# Designing a minibinder against ALG13

How can a small protein cover an exposed, oily helix surface while satisfying the polar groups around it? That is the problem posed by this site on ALG13, a UDP-N-acetylglucosamine transferase subunit from Eubacteriales. Burying nonpolar side chains is favorable, but polar groups stripped of water need new partners. All structures and binding outcomes here are computed predictions, with no assay behind them.

Target sequence: MICVTVGTHEQQFDRLVEYMDNWAASHDEEVIIQTGYSKIEPKNCKWQRFYLQHEMDQFIQDARIVVTHGGPCCYIEVLKLGKVPIVVPRRHMYGEHVDDHQFEIGKKLKEQRNNIILIEDINKLGYALEHYDEIIKDMNHTTPDLLNVEFCKEFTKIVDQLFE

Starting binder, 67 residues: GFSKEQLLKLSDFLIIFGFNDGIIKVIKKFSPEKRKRLIEAAEVILEGDDEDAYEPVMKLYDFLKSQ

Backbone model:
Amino acid sequence: MICVTVGTHEQQFDRLVEYMDNWAASHDEEVIIQTGYSKIEPKNCKWQRFYLQHEMDQFIQDARIVVTHGGPCCYIEVLKLGKVPIVVPRRHMYGEHVDDHQFEIGKKLKEQRNNIILIEDINKLGYALEHYDEIIKDMNHTTPDLLNVEFCKEFTKIVDQLFE
Amino acid sequence: GFSKEQLLKLSDFLIIFGFNDGIIKVIKKFSPEKRKRLIEAAEVILEGDDEDAYEPVMKLYDFLKSQ
Repeated sequence: MICVTVGTHEQQFDRLVEYMDNWAASHDEEVIIQTGYSKIEPKNCKWQRFYLQHEMDQFIQDARIVVTHGGPCCYIEVLKLGKVPIVVPRRHMYGEHVDDHQFEIGKKLKEQRNNIILIEDINKLGYALEHYDEIIKDMNHTTPDLLNVEFCKEFTKIVDQLFE
Repeated sequence: GFSKEQLLKLSDFLIIFGFNDGIIKVIKKFSPEKRKRLIEAAEVILEGDDEDAYEPVMKLYDFLKSQ
């Protein structure tokens, strides 16, 4: 099963919802879409605007692939399960967000951690879905070790820099 | 006061990693002065317009205030 979430932002993410609905029409794997404030109503997917938190948690746990927007709440939960999320960041140019900050964060995460599949061009999403198992072989599968010395030192340094 | 760079380093870190047990572990070792400075930085970020930072920084703030 493929789980797709657009988050809870008030802006539409029709670009992702429409792409995944069209993709599902020509593929046998089940797609579940949390559509949020998007205007497109899928015809080929199980969907709701909003699911209860325990429902979303269960979908993310059961999913083979999680496709998410660029918000931290979702892709962090996917990473904690040792899964590599496909991240399709919201873009200002499509009226999806007030700025491109999610895209900028996605680029930093890909460059520094190599633990997400970042989709800049929506037309490359199908390839990523169809070749997911091959793509992730060369990626970082490590669950974030949020207790390791490097993480703790980095946070401490950031706090110390607040005094400068 | 805080520079934009100082606040962005904190907010970007929290956007990437979220508020989590590792951060809690580190905060528990902080002096009261460090905790106070961190509270002040969180307040400034929360007053701003960074939608992506709001949830993780609010969780950090709530934790710090509960101490």

Each step makes swaps in the incumbent, the best binder so far, and is judged against it. Residues belong to the binder unless assigned to the target.

Step 1. Consider Leu8Lys + Phe13Tyr, which is predicted to worsen binding. Leu8 has no lasting contact, whereas Phe13, in the first helix, lies against target Phe151, Glu154, Phe155 and Ile158. The variant cannot be placed reliably, so neither swap can be singled out.

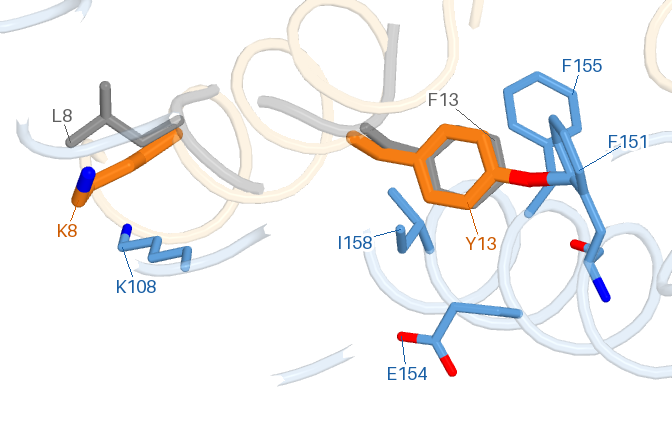
Phe13Tyr and Leu8Lys near target Phe151, Glu154, Phe155 and Ile158, with old side chains gray, new ones orange and target residues blue. These views use one predicted model apiece and draw its polar contacts as dashes; the text follows the consensus of the predictions, so the two can differ.

Step 2. Per the model, Ile15Val + Ala41Leu probably impairs recognition. Ile15 touches target Pro72 and Ile105, and Ala41, in the third helix, meets target Leu162. Valine may fall short of its partners, but the new complex is too uncertain to tell.

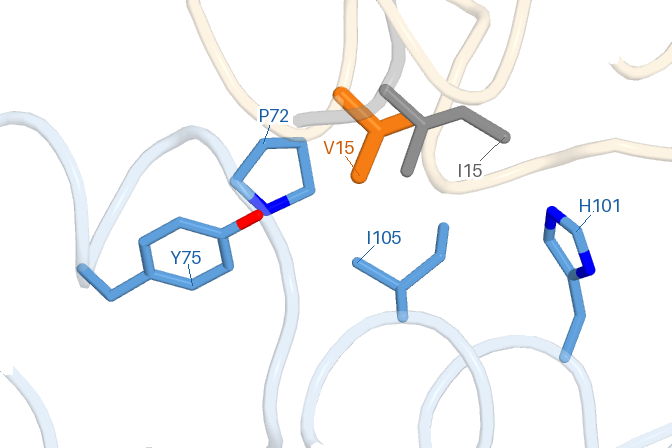
Ile15Val beside target Pro72, Tyr75, His101 and Ile105.

Step 3. Should the binder carry Gln6Asn + Phe13Arg + Glu55Asp, its predicted affinity falls. Gln6 hydrogen-bonds to the backbone of target Gln161, and Glu55 touches target Cys73. Both are shortened, while position 13 brings a charge into largely nonpolar surroundings. Any of these could explain why no dependable arrangement emerges.

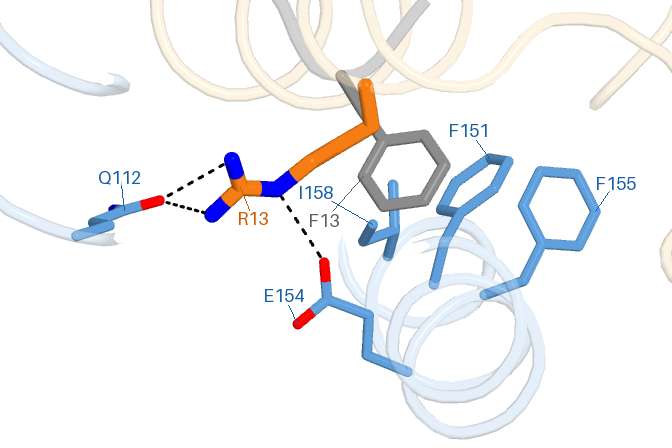
Phe13Arg beside target Phe151, Glu154, Phe155 and Ile158.

Step 4. Adding Phe2Leu + Asp12Gln + Phe13His should make modelled binding weaker. Phe2 covers target Leu162, while Asp12 hydrogen-bonds to target His101 and forms a salt bridge with target Lys108. The new contacts are unresolved, but glutamine cannot pair charges and both phenylalanine replacements offer less nonpolar surface.

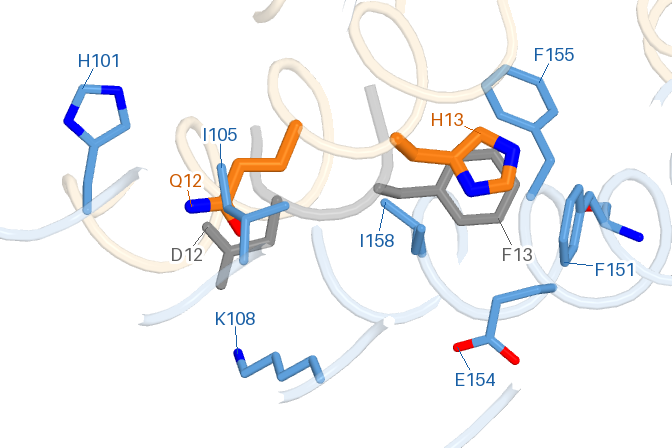
Phe13His and Asp12Gln near target His101, Lys108, Phe151 and Phe155.

Step 5. Consider Phe17Asn + Val26Ala + Arg37Lys, which is predicted to improve binding and becomes the incumbent. Asn17 keeps target Phe151 but leaves target Arg113. Ala26, in the second helix, keeps target Cys152 but leaves target Phe155. Lys37 still lies along target Leu162 and Phe163, without arginine's hydrogen bond to the backbone. Smaller side chains may let the helices settle together, though these losses do not themselves explain the gain.

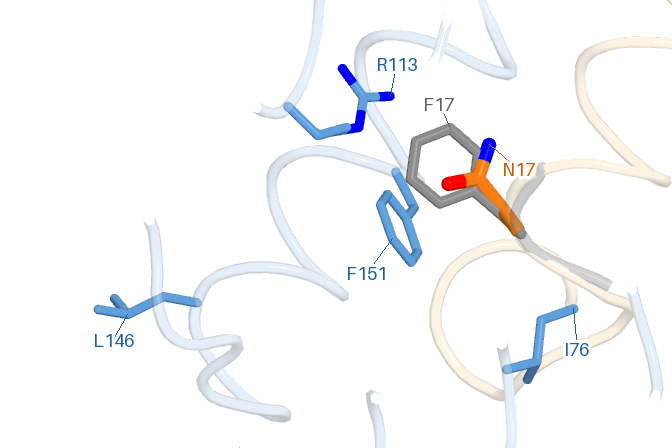
Phe17Asn beside target Ile76, Arg113, Leu146 and Phe151.

Step 6. Per the model, Asp12Gln + Phe13His + Asn17Leu probably impairs recognition severely. The binder's position becomes uncertain, and Asn17's contact with target Phe151 cannot be traced to the leucine. The first two swaps recur from step 4, casting suspicion on that pair without separating them.

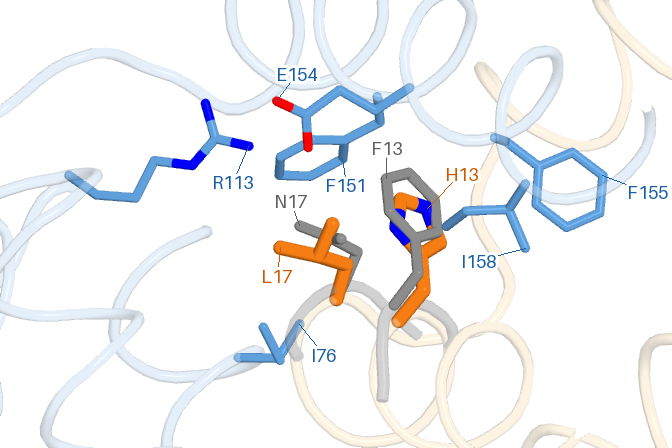
Phe13His and Asn17Leu near target Arg113, Phe151, Glu154 and Phe155.

Step 7. Should the binder carry Phe19Lys + Asn20Asp + Ala26Val + Asp50Asn, its computed affinity falls. Asn20 and Ala26 touch target Phe151 and Cys152 respectively, Asp50 grazes target His101, and Phe19 has no regular partner. Three swaps alter loop charges, which might disturb the fold, but no trustworthy complex shows the cause.

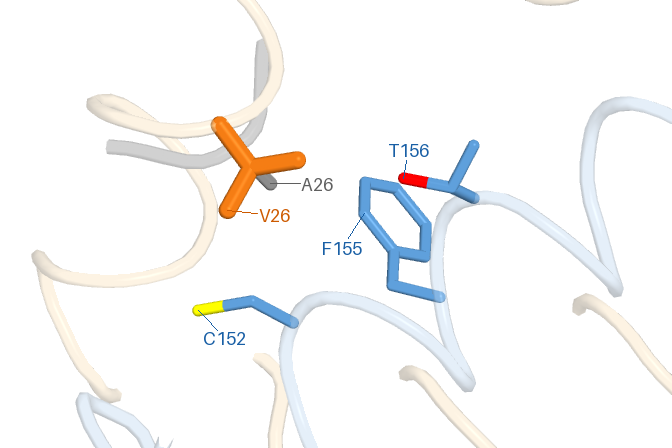
Ala26Val beside target Cys152, Phe155 and Thr156.

Step 8. Adding Ala26Asn + Glu33Ser should make predicted binding about the same, and the incumbent stays. Asn26 reaches target Phe155 as well as Cys152, while Ser33, like the glutamate, only brushes target Phe163. Asn20, Phe30 and Leu38 each lose a contact, perhaps offsetting the added reach.

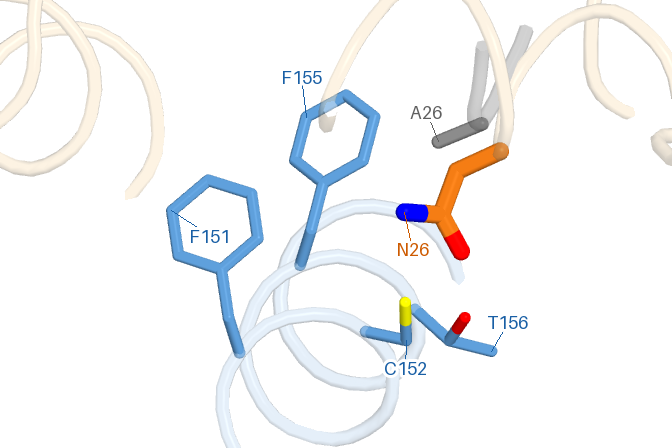
Ala26Asn beside target Phe151, Cys152, Phe155 and Thr156.

Step 9. Consider Asp12Asn + Glu33Phe + Asp52Met, which is predicted to worsen binding. Asn12 keeps target Ile105 but loses the bonds to target His101 and Lys108. Met52, in the fourth helix, gives up a hydrogen bond to target Gln102 and merely skims target Pro72 and Cys73. Phe33 gains contact with target Phe163, apparently too little to repay the lost polar pairings.

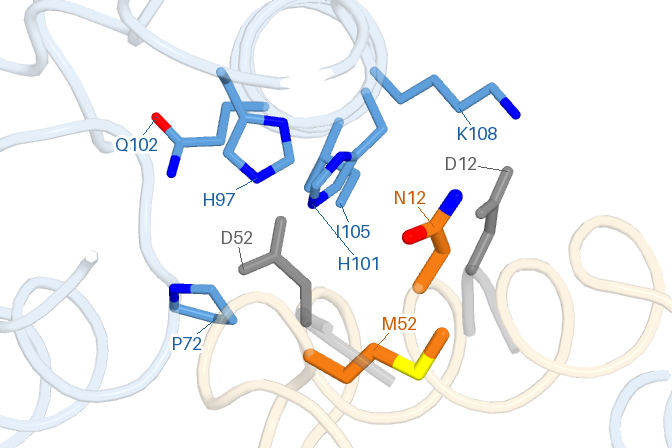
Asp52Met and Asp12Asn near target Pro72, His101, Gln102 and Lys108.

Step 10. Per the model, Gln6Arg + Ala26Trp + Lys37Ser + Asp52Ala probably impairs recognition greatly. The swaps threaten Gln6's hydrogen bonds to target Gln161 and Leu162, remove the long lysine over target Phe163 and the aspartate bonded to target Gln102, and put a large ring beside target Cys152. With the geometry unresolved, the blame cannot be divided.

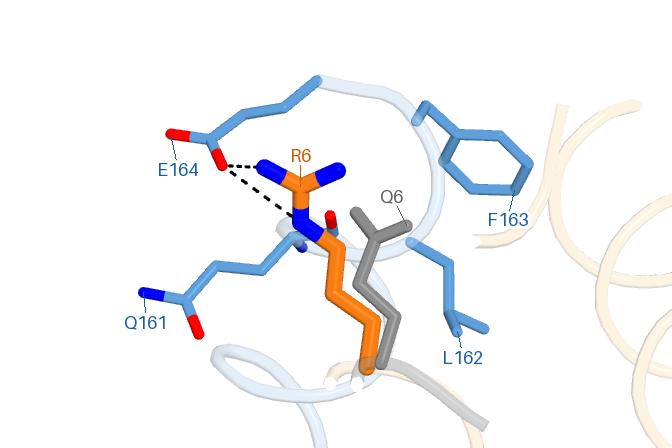
Gln6Arg beside target Gln161, Leu162, Phe163 and Glu164.

Step 11. Should the binder carry Lys9Glu + Tyr61Arg, its predicted affinity rises, and both swaps enter the incumbent. Position 9 moves from target Gln161 to target Ile158, while position 61 makes no sustained contact in either form. Asp50 gains a hydrogen bond to target His101 as Gln6 loses some of its own. A shift in seating may underlie the gain.

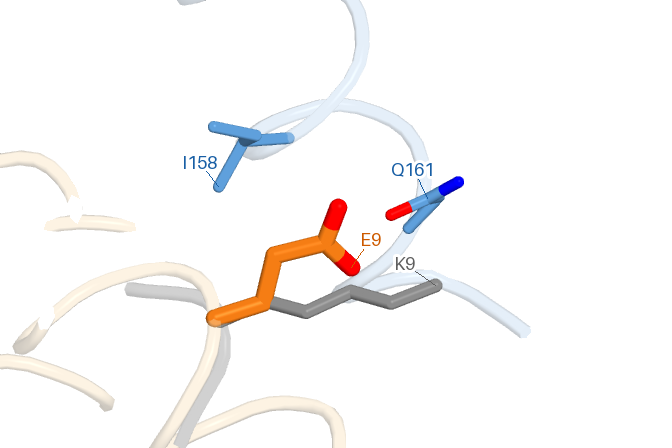
Lys9Glu beside target Ile158 and Gln161.

Step 12. Adding Phe13Tyr + Gly18Gln + Lys29Asn + Ala41Leu should make modelled binding tighter, and all four are carried forward. Tyr13 leaves target Phe151, stays against target Phe155 and Ile158, and hydrogen-bonds to target Glu154. A ring tipped with a hydroxyl plausibly suits this border between oily and charged surface. Gln18 rests on target Ile76, which glycine hardly reached, Leu41 retains target Leu162, and position 29 remains out of contact. Nearby, Gly22 and Lys37 gain hydrogen bonds to target Asn148 and Leu162 respectively. Tyr13 and Leu41 both appeared in losing steps, so their companions or the changed background probably matter.

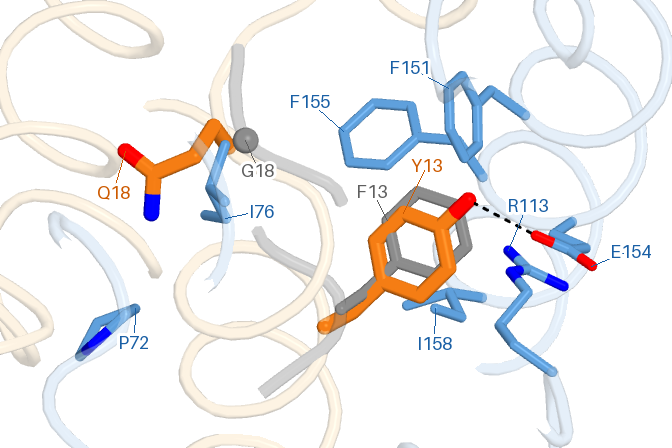
Phe13Tyr and Gly18Gln near target Ile76, Glu154, Phe155 and Ile158.

Step 13. Consider Glu9Arg + Lys25Met + Lys37Arg, which is predicted to worsen binding sharply. Arg9 adds a hydrogen bond to target Gln161, and Met25 reaches target Asn148 as well as Cys152. However, Arg37 and Leu41 both lose target Leu162, and Ile27 leaves target Phe155. The gains at the rim seem to come at the expense of the nonpolar center.

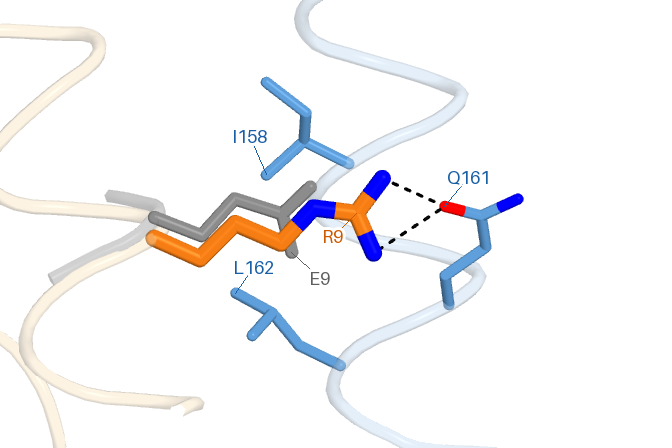
Glu9Arg beside target Ile158, Gln161 and Leu162.

Step 14. Per the model, Ile15Ala + Lys34Asn probably impairs recognition heavily. Ala15 scarcely reaches target Pro72 and Ile105. Asn34, in the third helix, retains target Phe163 but loses target Val159 and the salt bridge to target Asp160. Shortening side chains at two separate patches likely weakens both.

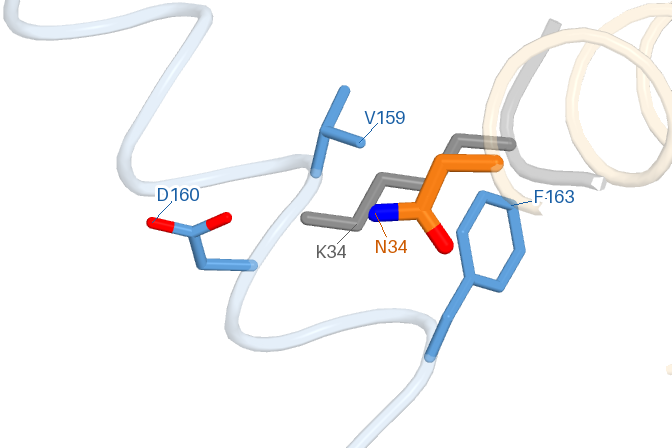
Lys34Asn beside target Val159, Asp160 and Phe163.

Step 15. Should the binder carry Gly22Ile + Phe30Thr, its computed affinity falls steeply. Gly22 bonds through its backbone to target Asn148, a close approach that isoleucine could obstruct. Phe30 spans target Phe155, Thr156 and Val159, more than threonine is likely to cover. Both explanations are tentative, since the binder finds no convincing placement.

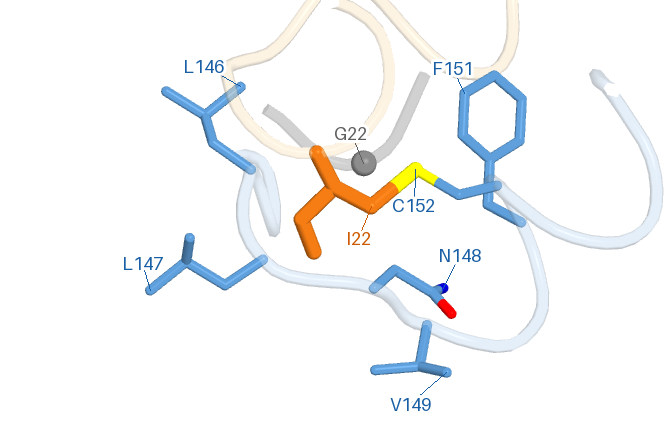
Gly22Ile beside target Asn148, Phe151 and Cys152.

Step 16. Adding Lys25His + Glu51Asp should make predicted binding weaker. His25 only grazes target Cys152, where lysine made fuller contact. Asp51, one methylene shorter than glutamate, loses the hydrogen bond to target His97. Reach appears to matter even when charge is conserved.

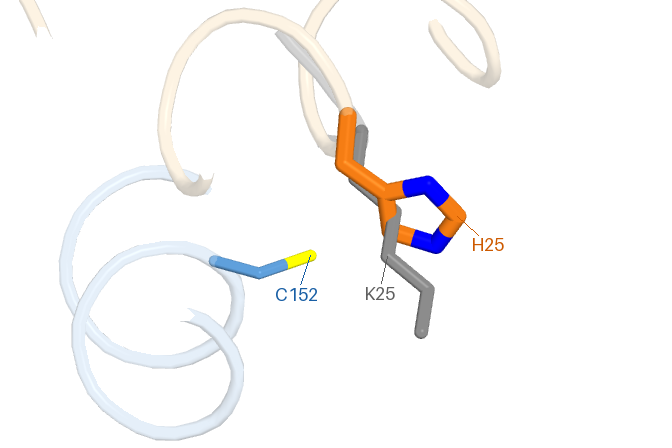
Lys25His beside target Cys152.

Step 17. Consider Ile15Leu + Ala26Ile, which is predicted to worsen binding substantially. Leu15 keeps target Pro72 and Ile105 and adds a backbone hydrogen bond to target Tyr75. Ile26 touches target Cys152 and Phe155, as alanine does in this incumbent. Yet Tyr13 loses its bond to target Glu154, and Leu10 slides from target Phe155 to Ile158. The new shapes may displace the first helix, though the contacts only partly explain so large a loss.

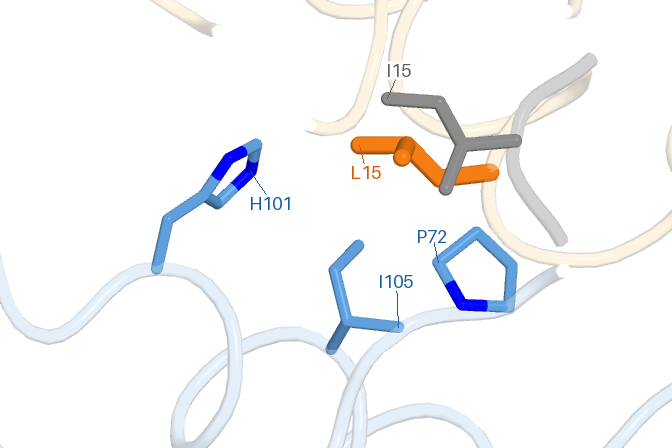
Ile15Leu beside target Pro72, His101 and Ile105.

The best design is the incumbent from step 12, combining the swaps of steps 5, 11 and 12. Its interface is modelled with confidence, and its predicted binding is far better than that of the start.

Final binder: GFSKEQLLELSDYLIINQFNDGIIKAIKNFSPEKRKKLIELAEVILEGDDEDAYEPVMKLRDFLKSQ

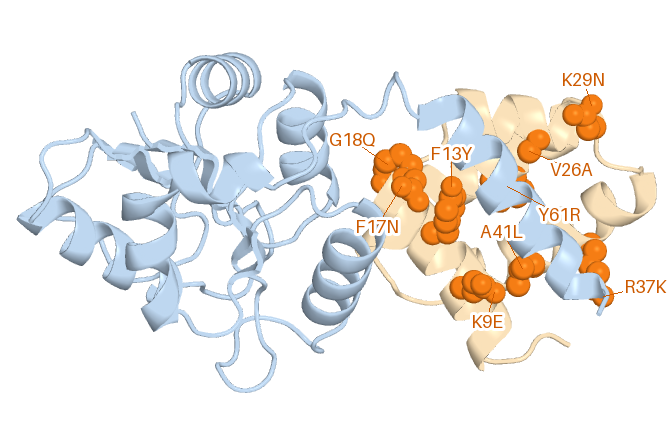
The final complex, with the target pale blue, the binder pale orange and side chains that differ from the start as orange spheres.

The predictions favor a nonpolar center bordered by polar groups of the right length, though no swap is tested alone. Leu10, Tyr13, Ile23, Ile27, Phe30, Leu38 and Leu41 cover the target's stripe of Phe155, Ile158, Val159 and Leu162, and Ile15 fits against target Pro72 and Ile105. Position 13 appears to suit a large ring, with tyrosine also engaging target Glu154. Close to the target helix, the favored design keeps glycine at 22 and alanine at 26, where asparagine also seems tolerated.

At the border, the predictions favor Asp12 for target His101 and Lys108, Glu51 for target His97, Asp52 for target Gln102, Lys34 for target Asp160, and Lys37 along target Leu162 and Phe163. They argue against neutralizing or shortening these side chains, shrinking Ile15 or Phe30, placing bulk at 22 or 26, and gaining rim contacts at the cost of the center.